The starting design is a nanobody that sits edge-on against a bacterial glutaredoxin, with CDR3 laid along one of the target's strands.

Target: MADSNSPRPVHPSDACSETVRRQQAAFHPDVLEAVINAVNSQDVVVVGMATNPHVKKARLGLRNADIPFTYLEYGSYTKGWRQRLAIKMWSGYPTFPQVFVKGTLVGGNAELQGMLSDGSLAAQLAG

Starting nanobody: QVKLEESGGGLVQAGGSLRLSCAASERTLSRSPMAWFRQAPGAEREFVAVIFASRGTPYYADSVKGRFTISRDNAKVTVYLQMNNLKREDTAVYFCAVAKEFSSPNNLKGYDYWGQGTQVTVSS

A model of the two together, with the target as the first chain:
Amino acid sequence: MADSNSPRPVHPSDACSETVRRQQAAFHPDVLEAVINAVNSQDVVVVGMATNPHVKKARLGLRNADIPFTYLEYGSYTKGWRQRLAIKMWSGYPTFPQVFVKGTLVGGNAELQGMLSDGSLAAQLAG
Amino acid sequence: QVKLEESGGGLVQAGGSLRLSCAASERTLSRSPMAWFRQAPGAEREFVAVIFASRGTPYYADSVKGRFTISRDNAKVTVYLQMNNLKREDTAVYFCAVAKEFSSPNNLKGYDYWGQGTQVTVSS
Repeated sequence: MADSNSPRPVHPSDACSETVRRQQAAFHPDVLEAVINAVNSQDVVVVGMATNPHVKKARLGLRNADIPFTYLEYGSYTKGWRQRLAIKMWSGYPTFPQVFVKGTLVGGNAELQGMLSDGSLAAQLAG
Repeated sequence: QVKLEESGGGLVQAGGSLRLSCAASERTLSRSPMAWFRQAPGAEREFVAVIFASRGTPYYADSVKGRFTISRDNAKVTVYLQMNNLKREDTAVYFCAVAKEFSSPNNLKGYDYWGQGTQVTVSS
């Protein structure tokens, strides 16, 4: 097992067949374009799903702190799992919410709540 | 409480220009997305443009691209809409809106605060 500081292995593109590369490129590119555009252009982006309690807590935490954000919702427990899979494969983060601050994936709800409580989110947004 | 005050509406001839302003009463909105909507008589309120406090390209409705420019002054917590080459179809009440949680440009329910509107009338 790789140590915790090593990058997560990703099968390299030049080791994929043209068929697989084409399939990879065709897997929900519109969803990824929307997420990537938001992440690159907006200060705080939360990517989530309906009825997920961690997503709800993240959104409420930001609202209570008067920090504006963009929320992108993909499906629910019964819908949209392929869209969510595409997002997870792209970001490498296996759960929702996925919280981005100035383009940086900072984690999920636990990480966001920590940044809210210690003031580091406000500091990062001010810098 | 939060107030949004639009100004700059009026009567203008087709082909002319007009600049709308909307000032927010709360400094806490200086980082929030701010948008313009419009509503013609008998029609539903429709999206015009939205601008974010940080970097990023504003979004425009297709019907106004190239003619309208949204901008903001974060120090004044004010959003502007420069409207050029006005057409009769641009006649509407224009509303300022602010989102604390933004979802998509066209989602009216995603905007938390609304102004009272300013009338723009484009004559022949």

Numbering runs sequentially along each chain rather than by an antibody scheme. All structures and outcomes here are computed, and none has been measured.

In CDR3, K100 and F102 make backbone hydrogen bonds to target F69, and F102 also bonds to target Y71 and rests on T70. Binder E101 lies against target F69 and Y71 and forms salt bridges with the helical R59 and R63, the latter shared with binder D112. In CDR1, R31 leans on target P68. In CDR2, F52 packs against target Q42 and S54 hydrogen-bonds to target D43.

The first design is S32->H/E101->S. S32 only grazes target P68, while E101 engages both target arginines. Predicted affinity falls sharply, and no reliable pose emerges. Serine cannot replace the glutamate's charge or reach, a likely cause, though the histidine may contribute.

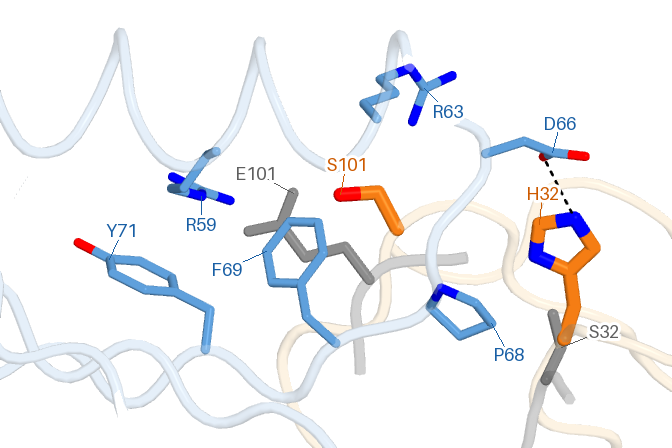
E101->S and S32->H near target R59, R63, P68 and Y71, with old side chains gray, new ones orange and target residues blue. In every panel, a dashed line is a polar contact in that particular model; the text goes by what most predictions agree on, which may be fewer bonds.

S32->D/R55->S changes the same CDR1 serine along with a CDR2 arginine that brushes target S41 and Q42. Again predicted affinity falls steeply, without a convincing pose. Such light contacts explain little, although both substitutions make the binder more negative near a surface carrying target D43 and D66.

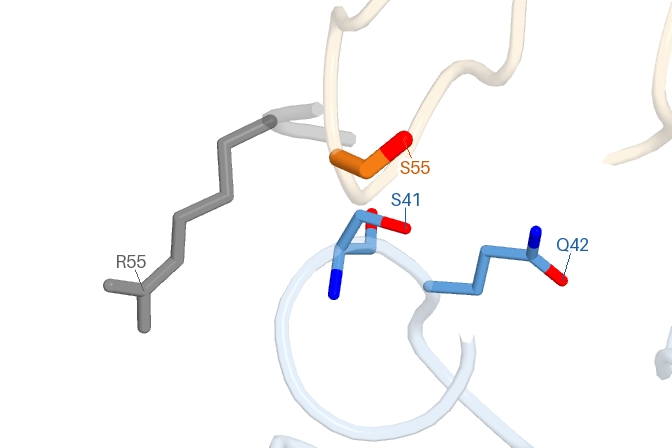
R55->S, overlaid on the earlier pose, beside target S41 and Q42.

In R31->F/G56->T, the arginine on target P68 is replaced together with a glycine that skims target S41. The result is a large fall in predicted affinity and an uncertain placement. Losing either the arginine or the glycine's backbone freedom could be responsible.

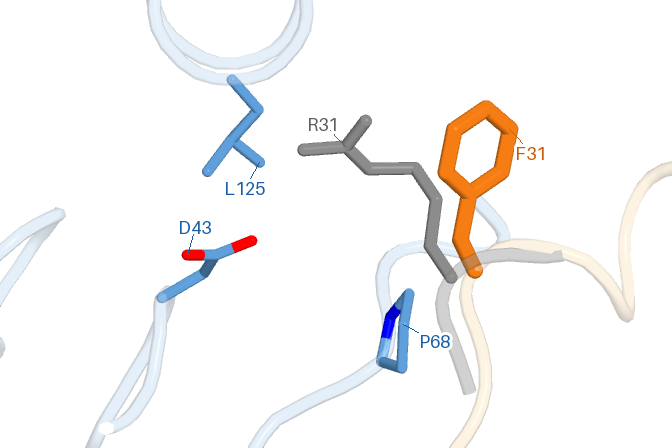
R31->F with target D43, P68 and L125.

T57->N alters a CDR2 residue with no lasting target contact. Predicted affinity holds level. The asparagine finds no partner either, so the starting design remains the best so far.

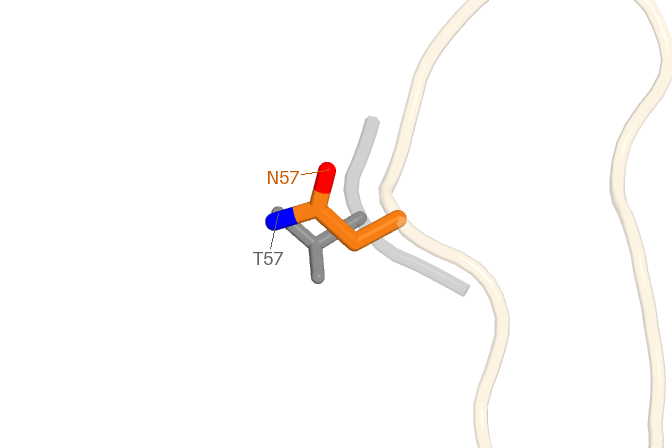
T57->N, with no target residue close enough to draw.

R31->H changes only the residue leaning on target P68. Predicted affinity falls a long way, and the model cannot settle on a pose. One packing contact hardly accounts for that, but arginine's length and positive charge may matter near the target's aspartates.

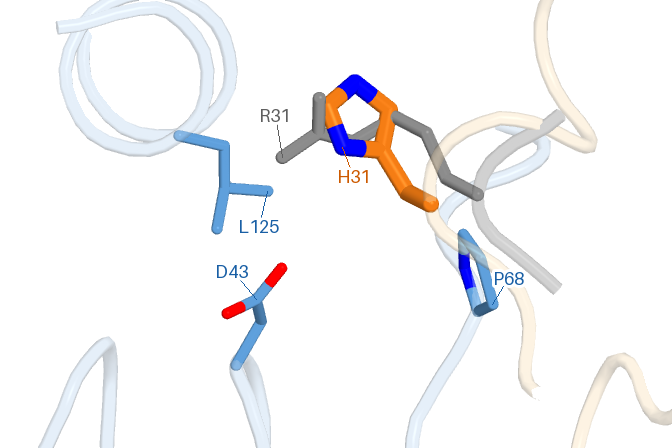
R31->H with target D43, P68 and L125.

Next comes P33->I/R55->H, where the proline lightly touches target P68 and the arginine target S41 and Q42. There is no appreciable shift in predicted affinity. I33 grazes target P68 and F69, and H55 only S41. Both positions appear peripheral, and neither substitution is kept.

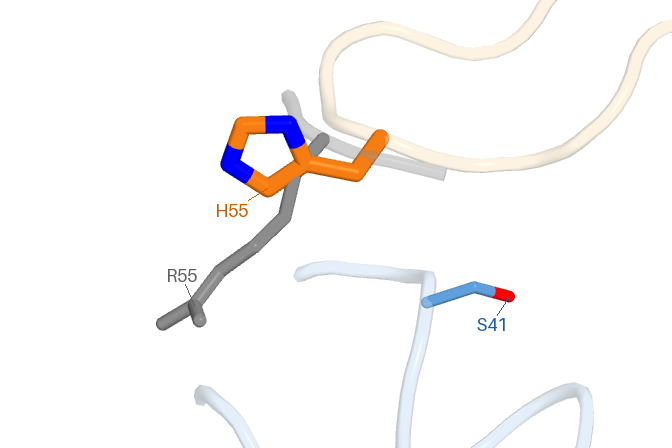
R55->H beside target S41.

S32->F puts a large ring in place of the serine at the edge of target P68. Predicted affinity rises, making this the best design so far. F32 packs against target D66 and P68, although binder K100 loses its backbone bond to target F69. Aromatic rings sit well on proline, and the added nonpolar contact probably outweighs that loss.

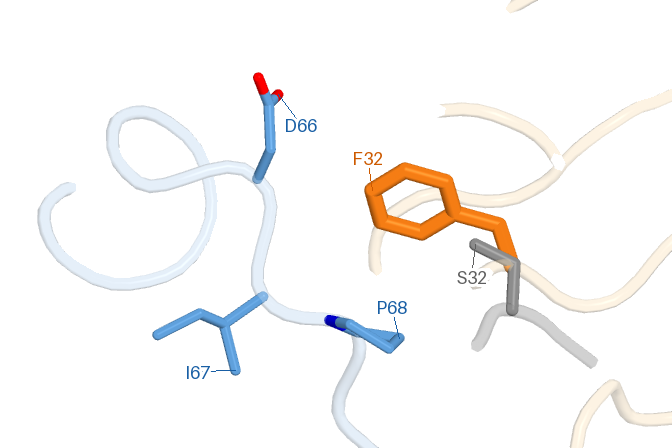
S32->F with target D66, I67 and P68.

With F32 carried forward, G56->Y replaces the glycine, which now skims target S41 and Q42. Predicted affinity falls. The tyrosine does pack on target Q42, but binder R31 leaves target P68, and binder R55 loses a hydrogen bond it had been making to the backbone of target N40. The extra bulk seems to cost neighbouring contacts more than it adds.

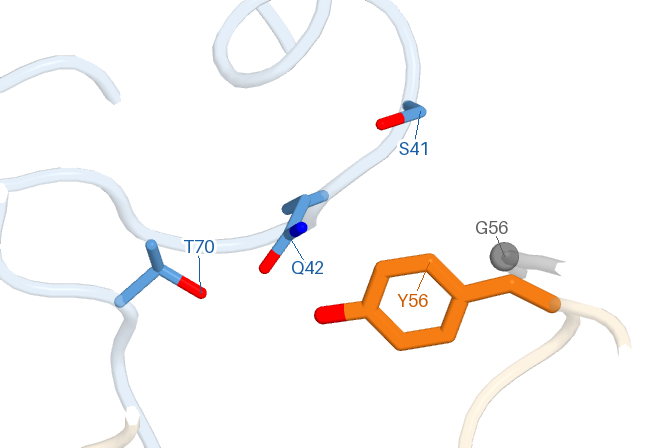
G56->Y with target S41, Q42 and T70.

F102->D targets the CDR3 residue whose backbone pairs with target F69 and Y71. A steep fall in predicted affinity follows, leaving no dependable pose. Aspartate has the same backbone atoms, but it is a poor strand former, and its charge would probably be costly to bury here.

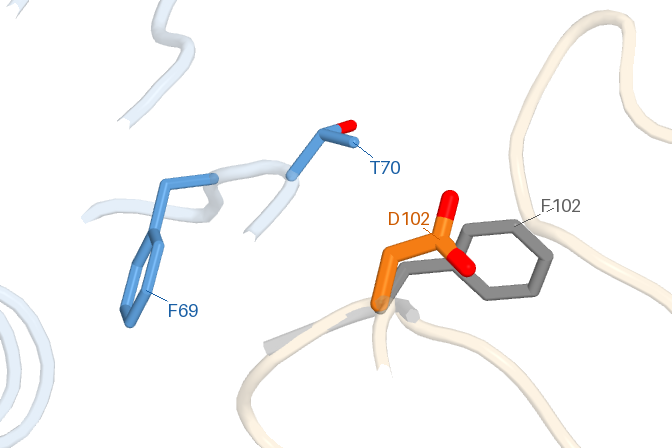
F102->D beside target F69 and T70.

S54->G/F102->L changes that phenylalanine again, plus a serine that at this stage only brushes target D43. Predicted affinity falls, though less severely. L102 keeps both backbone bonds, G54 stays near target D43, and binder K100 gains contact with target R63. A hydrophobic side chain therefore seems enough to preserve the pairing. The loss could come from the missing ring or the more flexible CDR2.

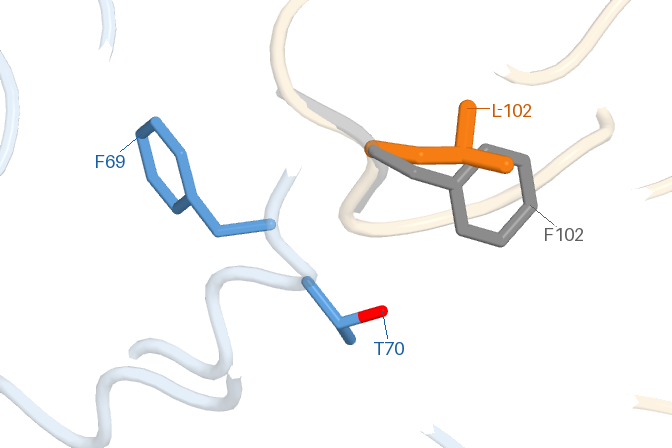
F102->L beside target F69 and T70.

A99->T/S103->T introduces two threonines into CDR3, where A99 has no steady contact and S103 just reaches target Y71. Predicted affinity rises, and both join F32 in the best design so far. T103 packs on target Y71, T99 still has no stable partner, and binder K100 regains its backbone bond to target F69. Threonine adds a methyl group to serine and favors extended backbone, so either substitution may help steady the pairing.

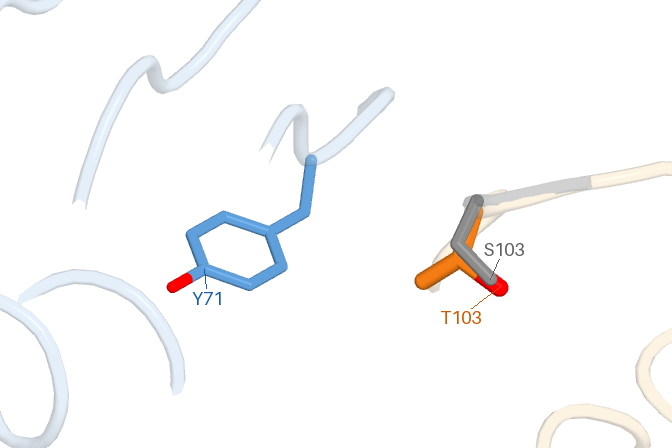
S103->T beside target Y71.

On this background, R31->Y/E101->W removes an arginine now hydrogen-bonded to the backbone of target D66, and the glutamate bridging target R59 and R63. Predicted affinity falls heavily, with no trustworthy pose. Neither ring replaces the lost charge, and tryptophan may crowd the site, but the two effects cannot be separated.

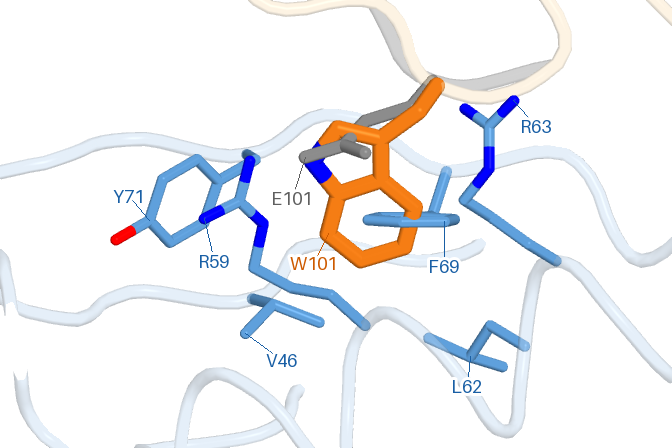
E101->W, overlaid on the earlier pose, with target R59, R63, F69 and Y71.

F52->I swaps the ring lying against target Q42 for a branched aliphatic group. This brings a fall in predicted affinity. I52 still packs on that glutamine, but binder S54 loses the hydrogen bond to target D43 that it makes in the best design so far. The flat ring may position CDR2 better.

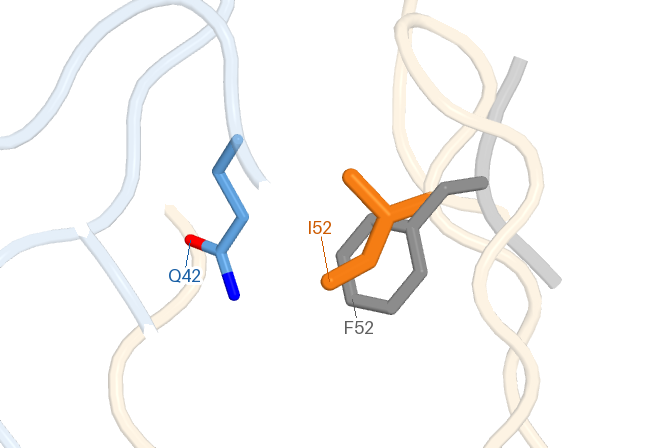
F52->I beside target Q42.

F32->S/T103->Y restores the original serine in place of the ring on target D66 and P68, and enlarges the residue on target Y71. Predicted affinity falls markedly, and the placement becomes unreliable. Since the starting design held a pose with S32, an oversized Y103 is the stronger suspect, though it is not tested alone.

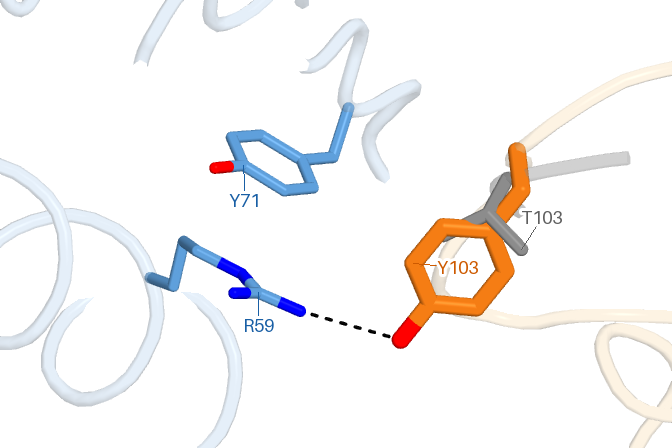
T103->Y with target R59 and Y71.

R55->K shortens an arginine that now packs on target S41 and Q42 and forms a salt bridge with target D43. Predicted affinity is essentially unchanged, and the lysine is not kept. It merely grazes target S41, suggesting that this salt bridge contributes little, as is common for exposed ion pairs.

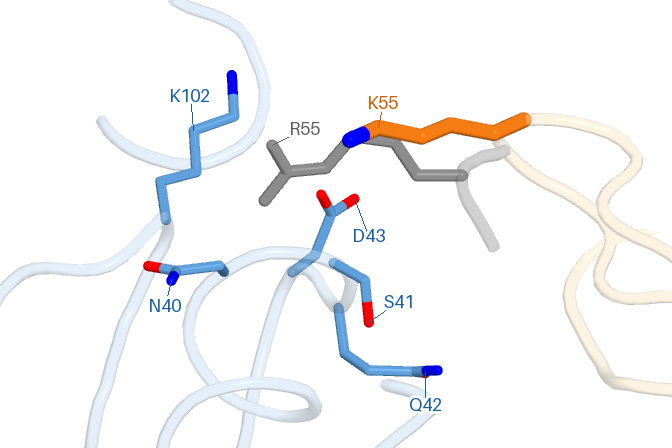
R55->K with target N40, S41, Q42, D43 and K102.

The best design overall is S32->F/A99->T/S103->T. Its predicted affinity is far above the start's, with moderate confidence in the modelled interface.

Final nanobody: QVKLEESGGGLVQAGGSLRLSCAASERTLSRFPMAWFRQAPGAEREFVAVIFASRGTPYYADSVKGRFTISRDNAKVTVYLQMNNLKREDTAVYFCAVTKEFTSPNNLKGYDYWGQGTQVTVSS

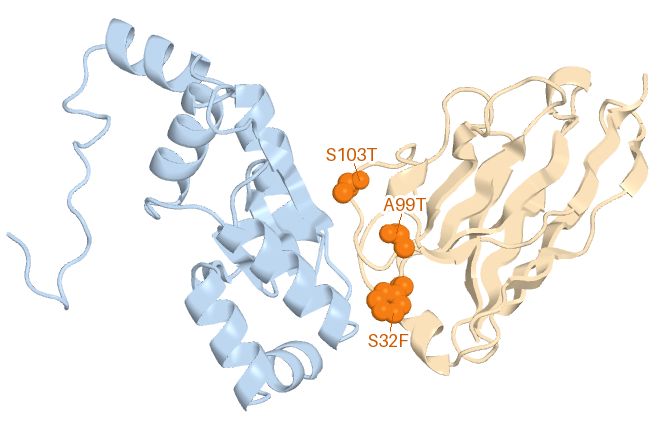
The final complex, target pale blue and binder pale orange, with side chains that differ from the start as orange spheres.

For this target, the predictions favor a CDR3 that pairs its backbone with target F69 and Y71 through binder positions 100 and 102, with a hydrophobic side chain, probably best aromatic, at 102. They favor keeping the acidic E101 and D112 opposite target R59 and R63, although E101 is only changed in pairs and D112 is never varied. Threonines at binder 99 and 103 help as a pair, with 103 supplying compact packing on target Y71. Around target D66 and P68, the preference is arginine at binder 31 and phenylalanine at 32, and against target Q42 it is phenylalanine at 52.

Binder positions 33, 55 and 57 tolerate some change, with no predicted gain. The models argue against rings at 31, aspartate at 102 and bulk at 56, and less certainly against a large residue at 103 or losing the charge at 101.